# Minibinder design against the Streptomyces mobaraensis transglutaminase-activating metalloprotease inhibitor

Target sequence: SLYAPSALVLTVGQGDKAASAGVQRAVTLNCMPKPSGTHPDARGACDQLRAASGNFAEITKIKSGTACTKEWNPFVVTAEGVWEGQRVKYEHTFANPCEMKAGKGTVFEF

Starting binder sequence: MILTLKDNNGKIVTVEFKDPLKLESRDVKLSETTTIWIIKAGNNPLLLIFIEGDKAQSAEQVDDIKDLKVGDIFRFEAEDETVDLTVLSVKFN

Folding the sequences together gives this model.
Amino acid sequence: SLYAPSALVLTVGQGDKAASAGVQRAVTLNCMPKPSGTHPDARGACDQLRAASGNFAEITKIKSGTACTKEWNPFVVTAEGVWEGQRVKYEHTFANPCEMKAGKGTVFEF
Amino acid sequence: MILTLKDNNGKIVTVEFKDPLKLESRDVKLSETTTIWIIKAGNNPLLLIFIEGDKAQSAEQVDDIKDLKVGDIFRFEAEDETVDLTVLSVKFN
Repeated sequence: SLYAPSALVLTVGQGDKAASAGVQRAVTLNCMPKPSGTHPDARGACDQLRAASGNFAEITKIKSGTACTKEWNPFVVTAEGVWEGQRVKYEHTFANPCEMKAGKGTVFEF
Repeated sequence: MILTLKDNNGKIVTVEFKDPLKLESRDVKLSETTTIWIIKAGNNPLLLIFIEGDKAQSAEQVDDIKDLKVGDIFRFEAEDETVDLTVLSVKFN
């Protein structure tokens, strides 16, 4: 390819760790040369990742004071693949569905 | 799933993904400097990434693994070469 690839498998699963959680939903997301894949809003997801310079922690970060219960019902999101030619393995655990809704952004909305 | 592939030099590789409920990946060496990194999540998407040295050169995907069939070709382009991987067999568990 003339361009370094940005291509990822993204998952959502119920559990506290990706190693033990079952995958509930999975999509592909390609961002070069144009947004594509099975992600329902590939362009929006790619725009969010580009704005964050590929930093998934910026995407999953939720603001202090978010109005969620403190229940422990964890959901884990993962990203695995390549971003601008570099390997990515990212995992983040949300404490409950309320926090996941606040922190999944467009990238993990599927 | 058990996937058997042949490259354009005739090398045959077999890779197995055991748990359809988990994300699994495999590094499949084609040569001293080239690897296909295959990522499977559950029963749906499959991402194949061609890596030369430490740099990913291209990627191919399958939106639904049930659409894989014998004779399908994944074509990977890098700076100096093209690698074709042809599906020789697919077995679903």

All structures and binding outcomes here are computed predictions, not measurements.

Round 1. The starting binder, the first template, takes K to H at position 22, P to W at 45 and I to T at 49. K22 contacts target A19, S20 and A21, P45 rests on target A26 and T28, and I49 covers target G81 and V82. With these changes, predicted binding weakens. H22 hydrogen-bonds to the target backbone, but W45 only grazes target T28, T49 loses steady contact, and binder L47 leaves target A7, L8 and V9. Lost hydrophobic packing is the likely cost.

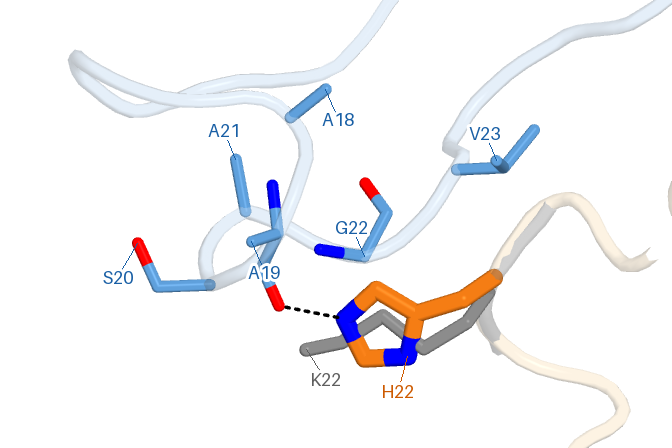
K to H at position 22, with the old side chain gray, the new one orange and target A18 to V23 blue. Throughout, dashed lines are the polar contacts of just the one model drawn; the text counts only contacts that most of the models share.

Round 2. The change is L to I at position 47, where leucine lies against target strand residues A7, L8 and V9. Per the model, binding moves neither up nor down, and the template stays. I47 keeps target L8 and V9 and trades A7 for T28, suggesting that this patch accepts either aliphatic shape.

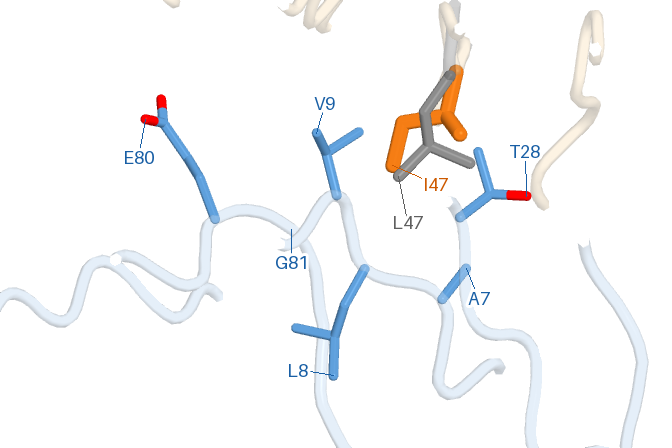
L to I at position 47, with target A7, L8, V9 and T28.

Round 3. The changes are W to E at position 37, D to Y at 54 and A to V at 59. W37 covers target E80, G81 and R87, while D54 grazes target G85 and A59 grazes target P5 and A7. The prediction places the variant level with the template, which stays. E37 forms a salt bridge with target R87 but sits near target E80, so attraction and repulsion may cancel. V59 settles on target P5 and A7, and Y54 adds little contact.

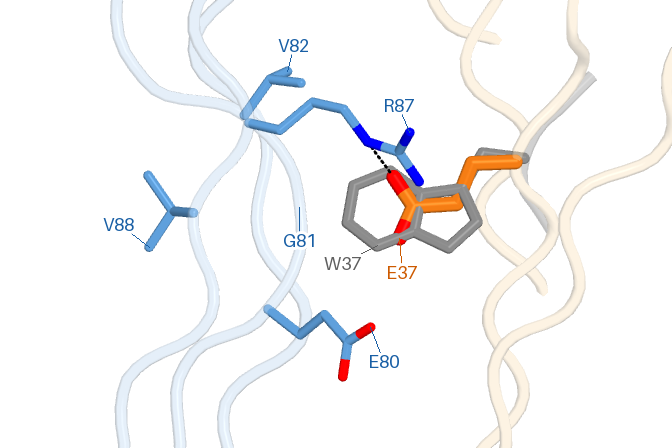
W to E at position 37, with target E80, G81 and R87.

Round 4. The change is K to L at position 40, a strand site without lasting target contact. Under this change, predicted affinity moves slightly upward, and the variant becomes the template. L40 does not engage the target either, so the contacts do not explain the gain.

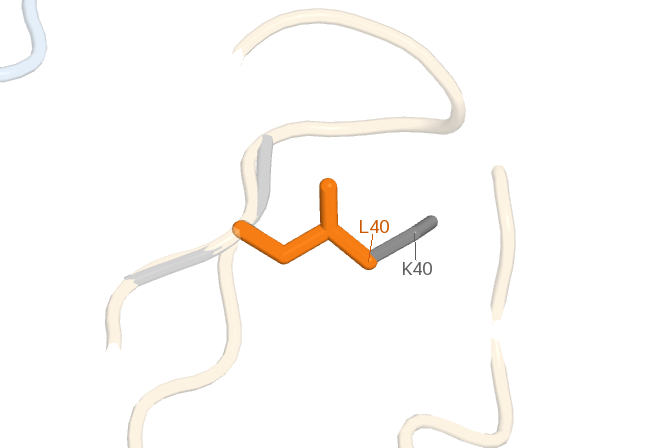
K to L at position 40, with no target residue near enough to draw.

Round 5. The changes are L to K at position 23, W to K at 37 and S to G at 58. L23 touches target V9, T11 and E80, W37 spans target E80, G81, R87 and K89, and S58 skims target P5. Given these changes, the variant is expected to fall short of the template. Both lysines form salt bridges with target E80, while binder D27 loses its bridge to target R87. The new charge pairs apparently do not repay the lost packing.

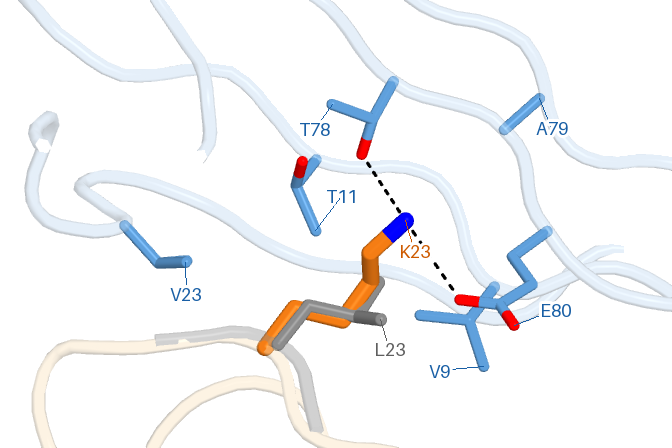
L to K at position 23, with target V9, T11, T78 and E80.

Round 6. The changes are E to D at position 16 and Q to M at 61. E16 is off the interface, and Q61 hydrogen-bonds to target T28 and N30. Changed this way, the binder is predicted to bind more strongly, and it becomes the template. M61 lies across target A7, T28, L29 and N30. D16 makes no steady contact, so methionine's flexible, nonpolar fit is the likelier cause, though neither change is tested alone.

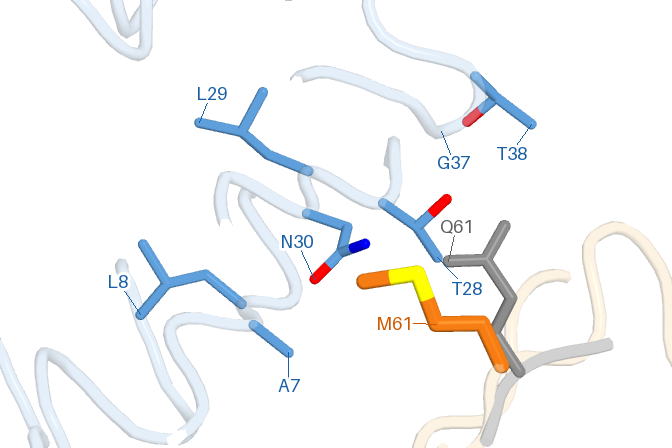
Q to M at position 61, with target A7, T28, L29 and N30.

Round 7. The changes are E to D at position 32, L to S at 46 and Q to E at 57. Only Q57 reaches the target, brushing its S1, Y3 and P5. With these changes, modelled binding weakens. The new residues make faint contact at most, and binder L23 and W37 lose target E80 and K89, respectively. Replacing a hydrophobic strand residue with serine may unsettle the binder's sheet.

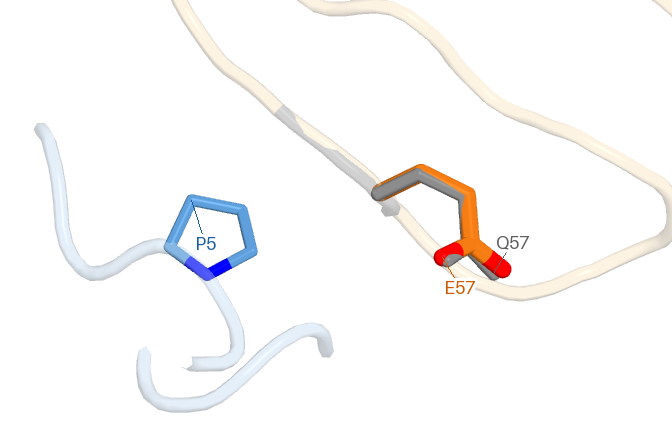
Q to E at position 57, with target P5.

Round 8. The changes are S to R at position 25, A to W at 59 and M to N at 61. S25 hydrogen-bonds to target E80, A59 grazes target P5 and A7, and M61 covers target A7 and T28 to N30. In the model, binding stays about level, and the template stands. R25 forms a salt bridge with target E80, W59 reaches target A7, N30, M32 and P33, and N61 touches target T28 and hydrogen-bonds to N30. These gains may offset the loss of methionine and of binder D27's bridge to target R87.

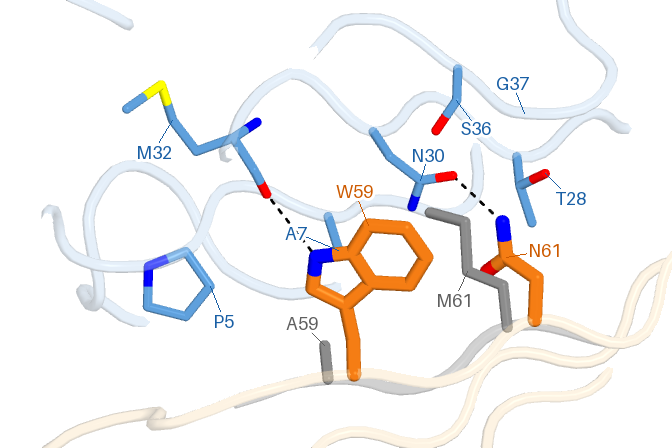
M to N at position 61 and A to W at 59, with target A7, T28, N30 and M32.

Round 9. The changes are N to V at position 44, Q to E at 57 and F to L at 76. N44 skims target A26, Q57 brushes target S1, Y3 and P5, and F76 has no stable contact. The prediction places the variant above the template, which it replaces. V44 and L76 make no steady target contact, and E57 only grazes target Y3 and P5, leaving the gain unexplained.

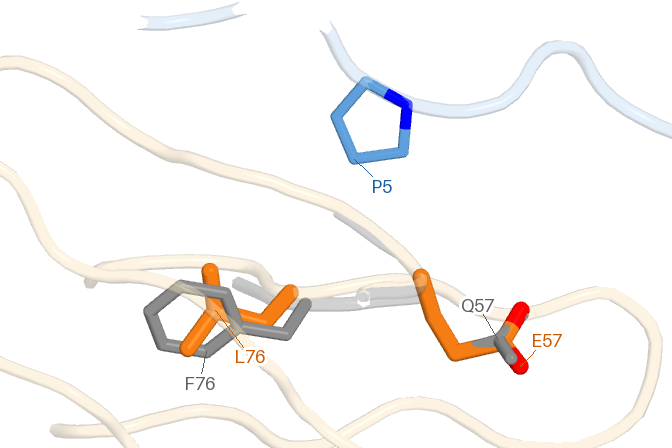
Q to E at position 57 and F to L at 76, with target P5.

Round 10. The changes are P to S at position 45 and M to S at 61. In this template, P45 rests on target A26 and T28, and M61 on target T28 and N30. Under these changes, computed affinity moves downward. S45 hydrogen-bonds to the backbone of target A26 and S61 to target N30, but binder A56 loses its backbone hydrogen bond with target G85. Small polar side chains probably bury too little surface here.

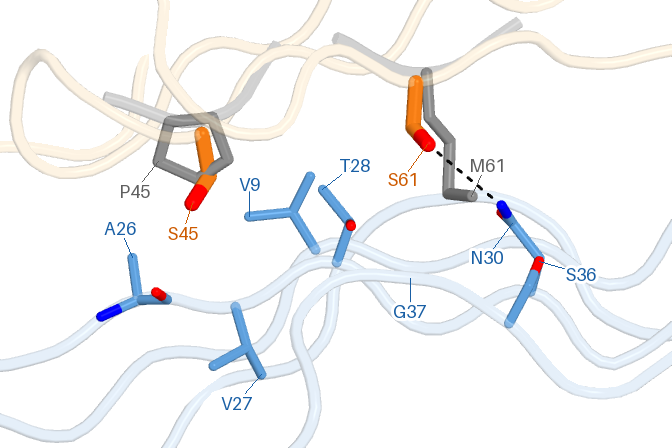
P to S at position 45 and M to S at 61, with target A26, T28 and N30.

Round 11. The changes are L to A at position 23 and W to E at 37. Both old residues touch target E80, and W37 also covers target G81, R87 and K89. The variant is expected to bind less well than the template. A23 hardly reaches the target, and E37 pairs with target R87, which binder D27 and I51 release. Since E37 is tolerated in round 3, shortening L23 is the likelier cause.

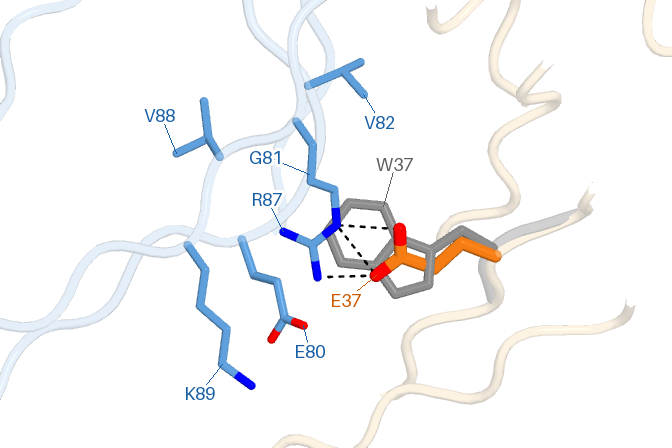
W to E at position 37, with target E80, R87 and K89.

Round 12. The changes are W to E at position 37 and L to I at 47. W37 spans target E80, G81, R87 and K89, and L47 covers target A7 to V9. So changed, the binder is predicted to bind about as strongly, and the template stays. E37 again bridges to target R87 beside the like-charged E80, and I47 holds target L8 and V9. The salt bridge may compensate for the missing ring.

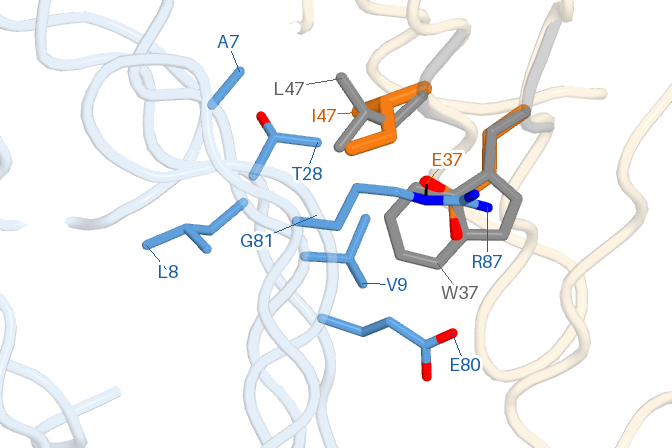
L to I at position 47 and W to E at 37, with target L8, V9, E80 and R87.

Round 13. The changes are D to E at position 27 and I to R at 51. D27 forms a salt bridge with target R87, and I51 leans on the same residue. With these changes, predicted binding weakens. E27 loses the bridge, and R51 puts a positive charge beside target R87. Repulsion is a plausible cause, especially as round 8 loses the bridge without a net cost.

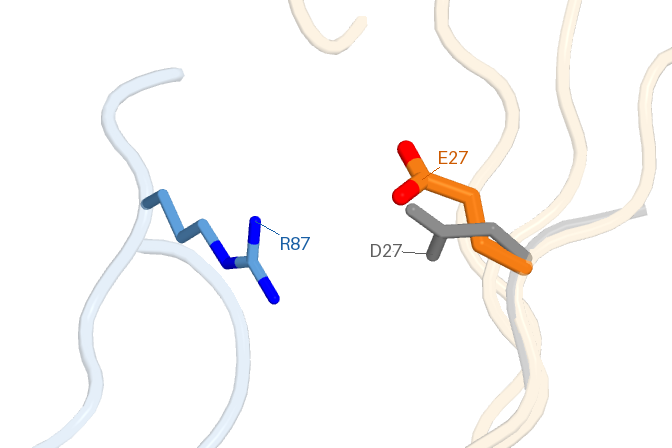
D to E at position 27, with target R87.

Round 14. The change is K to I at position 22, a loop site lying along target A19, S20 and A21. Per the model, binding moves neither up nor down, and the template stays. I22 only skims that target loop, which suggests that the lysine's packing is dispensable.

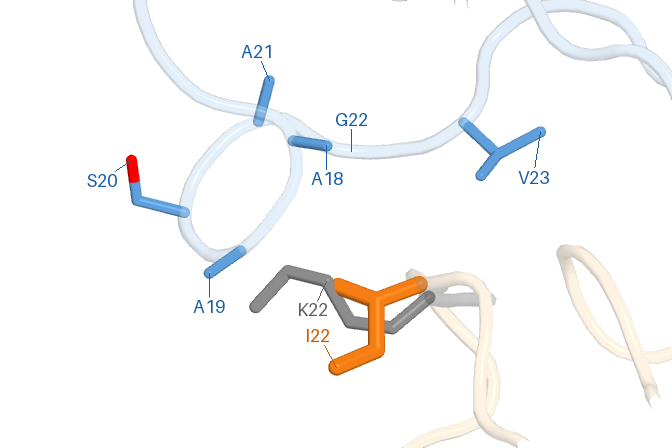
K to I at position 22, with target A18 to V23.

Round 15. The changes are L to P at position 23 and M to Q at 61. L23 touches target E80, and M61 covers target T28 and N30. The prediction places the variant far below the template. P23 makes only glancing contacts, binder K22 loses target S20 and A21, and Q61 hydrogen-bonds to target T28. Proline lacks a backbone NH and probably distorts its strand, while glutamine may undo the gain of round 6.

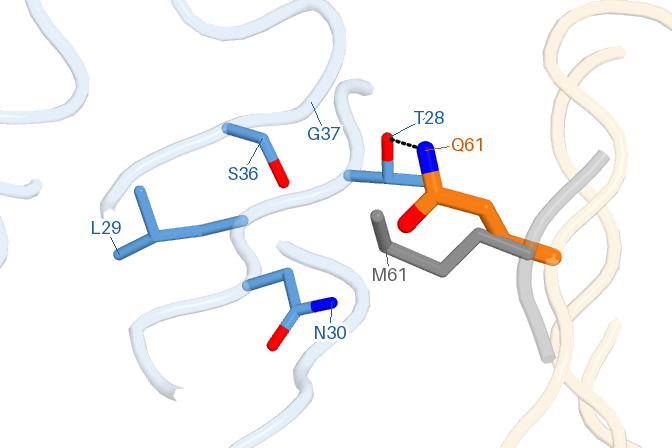
M to Q at position 61, with target T28, L29 and N30.

Round 16. The change is D to Q at position 63, a loop site resting on target T38. Under this change, predicted affinity holds about steady, and the template stays. Q63 keeps the same contact, which seems not to need a charge.

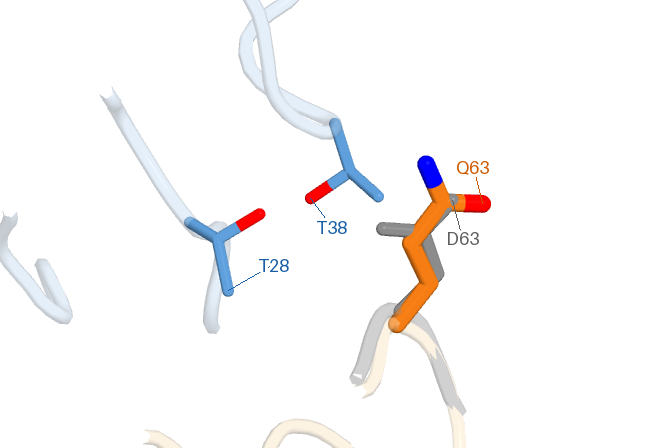
D to Q at position 63, with target T28 and T38.

Round 17. The changes are E to L at position 57 and M to H at 61. E57 grazes target Y3 and P5, and M61 covers target T28 and N30. The variant is expected to roughly equal the template, which stays. L57 remains peripheral, while H61 meets target T28 and G37 and hydrogen-bonds to N30. Its ring plausibly supplies enough bulk to replace methionine.

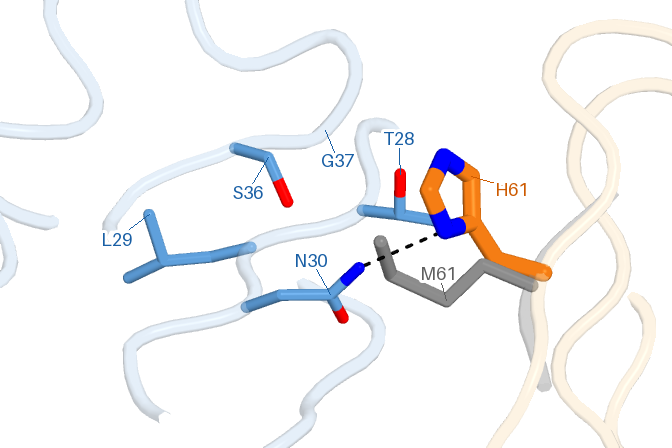
M to H at position 61, with target T28, N30 and G37.

Round 18. The change is P to F at position 45, where proline sits on target A26 and T28. The changed binder is predicted to bind about as strongly, and the template stays. F45 only brushes target T28, and binder L47 loses target A7 and L8. Binder V44 gains target A26 and V27, perhaps balancing those losses.

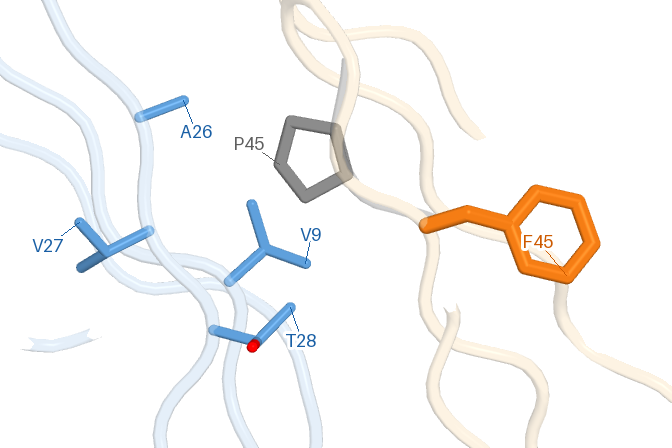
P to F at position 45, with target A26, V27 and T28.

Round 19. The changes are K to T at position 22 and M to H at 61. K22 lies along target A19 to A21, and M61 covers target T28 and N30. With these changes, modelled binding weakens. T22 skims target A21 and V23, H61 again hydrogen-bonds to target N30, and binder I51 loses target R87. Because H61 and the loss of K22 are each tolerated earlier, threonine itself or the combination may be responsible.

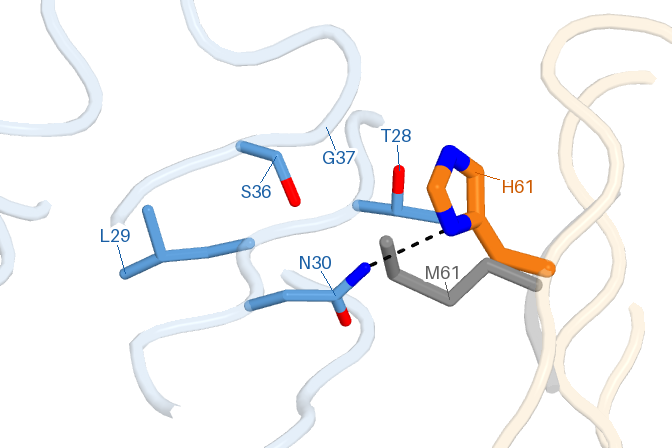
M to H at position 61, with target T28, L29 and N30.

The best design is the template from round 9, predicted to bind far better than the start. It carries E to D at position 16, K to L at 40, N to V at 44, Q to E at 57, Q to M at 61 and F to L at 76.

Final binder sequence: MILTLKDNNGKIVTVDFKDPLKLESRDVKLSETTTIWIILAGNVPLLLIFIEGDKAESAEMVDDIKDLKVGDIFRLEAEDETVDLTVLSVKFN

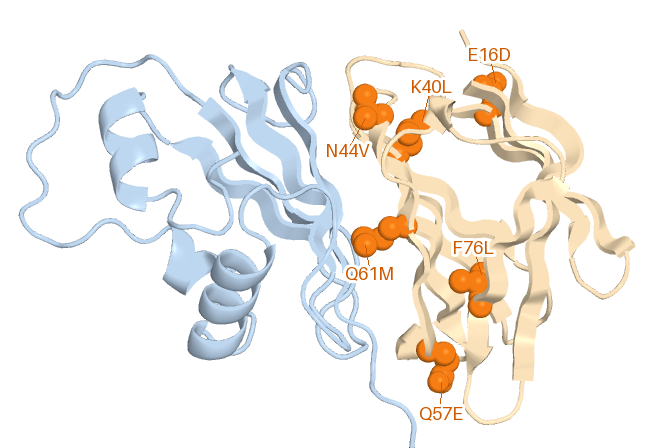
The final complex, with the target pale blue, the binder pale orange and the changed side chains as orange spheres.

The predictions favor a binder sheet that lays mostly nonpolar side chains across the target's strands. Binder L23, W37 and I39 gather around target E80, L47 covers target A7 to V9, I49 covers target G81 and V82, and P45 and M61 share target T28. Backbone hydrogen bonds join binder L21 to target V23 and binder A56 to target G85. Binder S25 and D27 add polar links to target E80 and R87, respectively.

On the binder, the favored choices are leucine at 23, leucine or isoleucine at 47, isoleucine at 49 and 51, and methionine at 61, where histidine is a less certain substitute. Position 37 accepts tryptophan or glutamate, 22 lysine or isoleucine, 45 proline or phenylalanine, and 63 aspartate or glutamine. Sites with little or no target contact also matter, as the unexplained gains of rounds 4 and 9 show.

The predictions disfavor proline, alanine or lysine at binder position 23, a positive charge beside target R87, and small polar residues in place of the nonpolar ones at binder positions 45, 46, 49 and 61. These warnings all come from combined changes, so blame on any single position is an inference.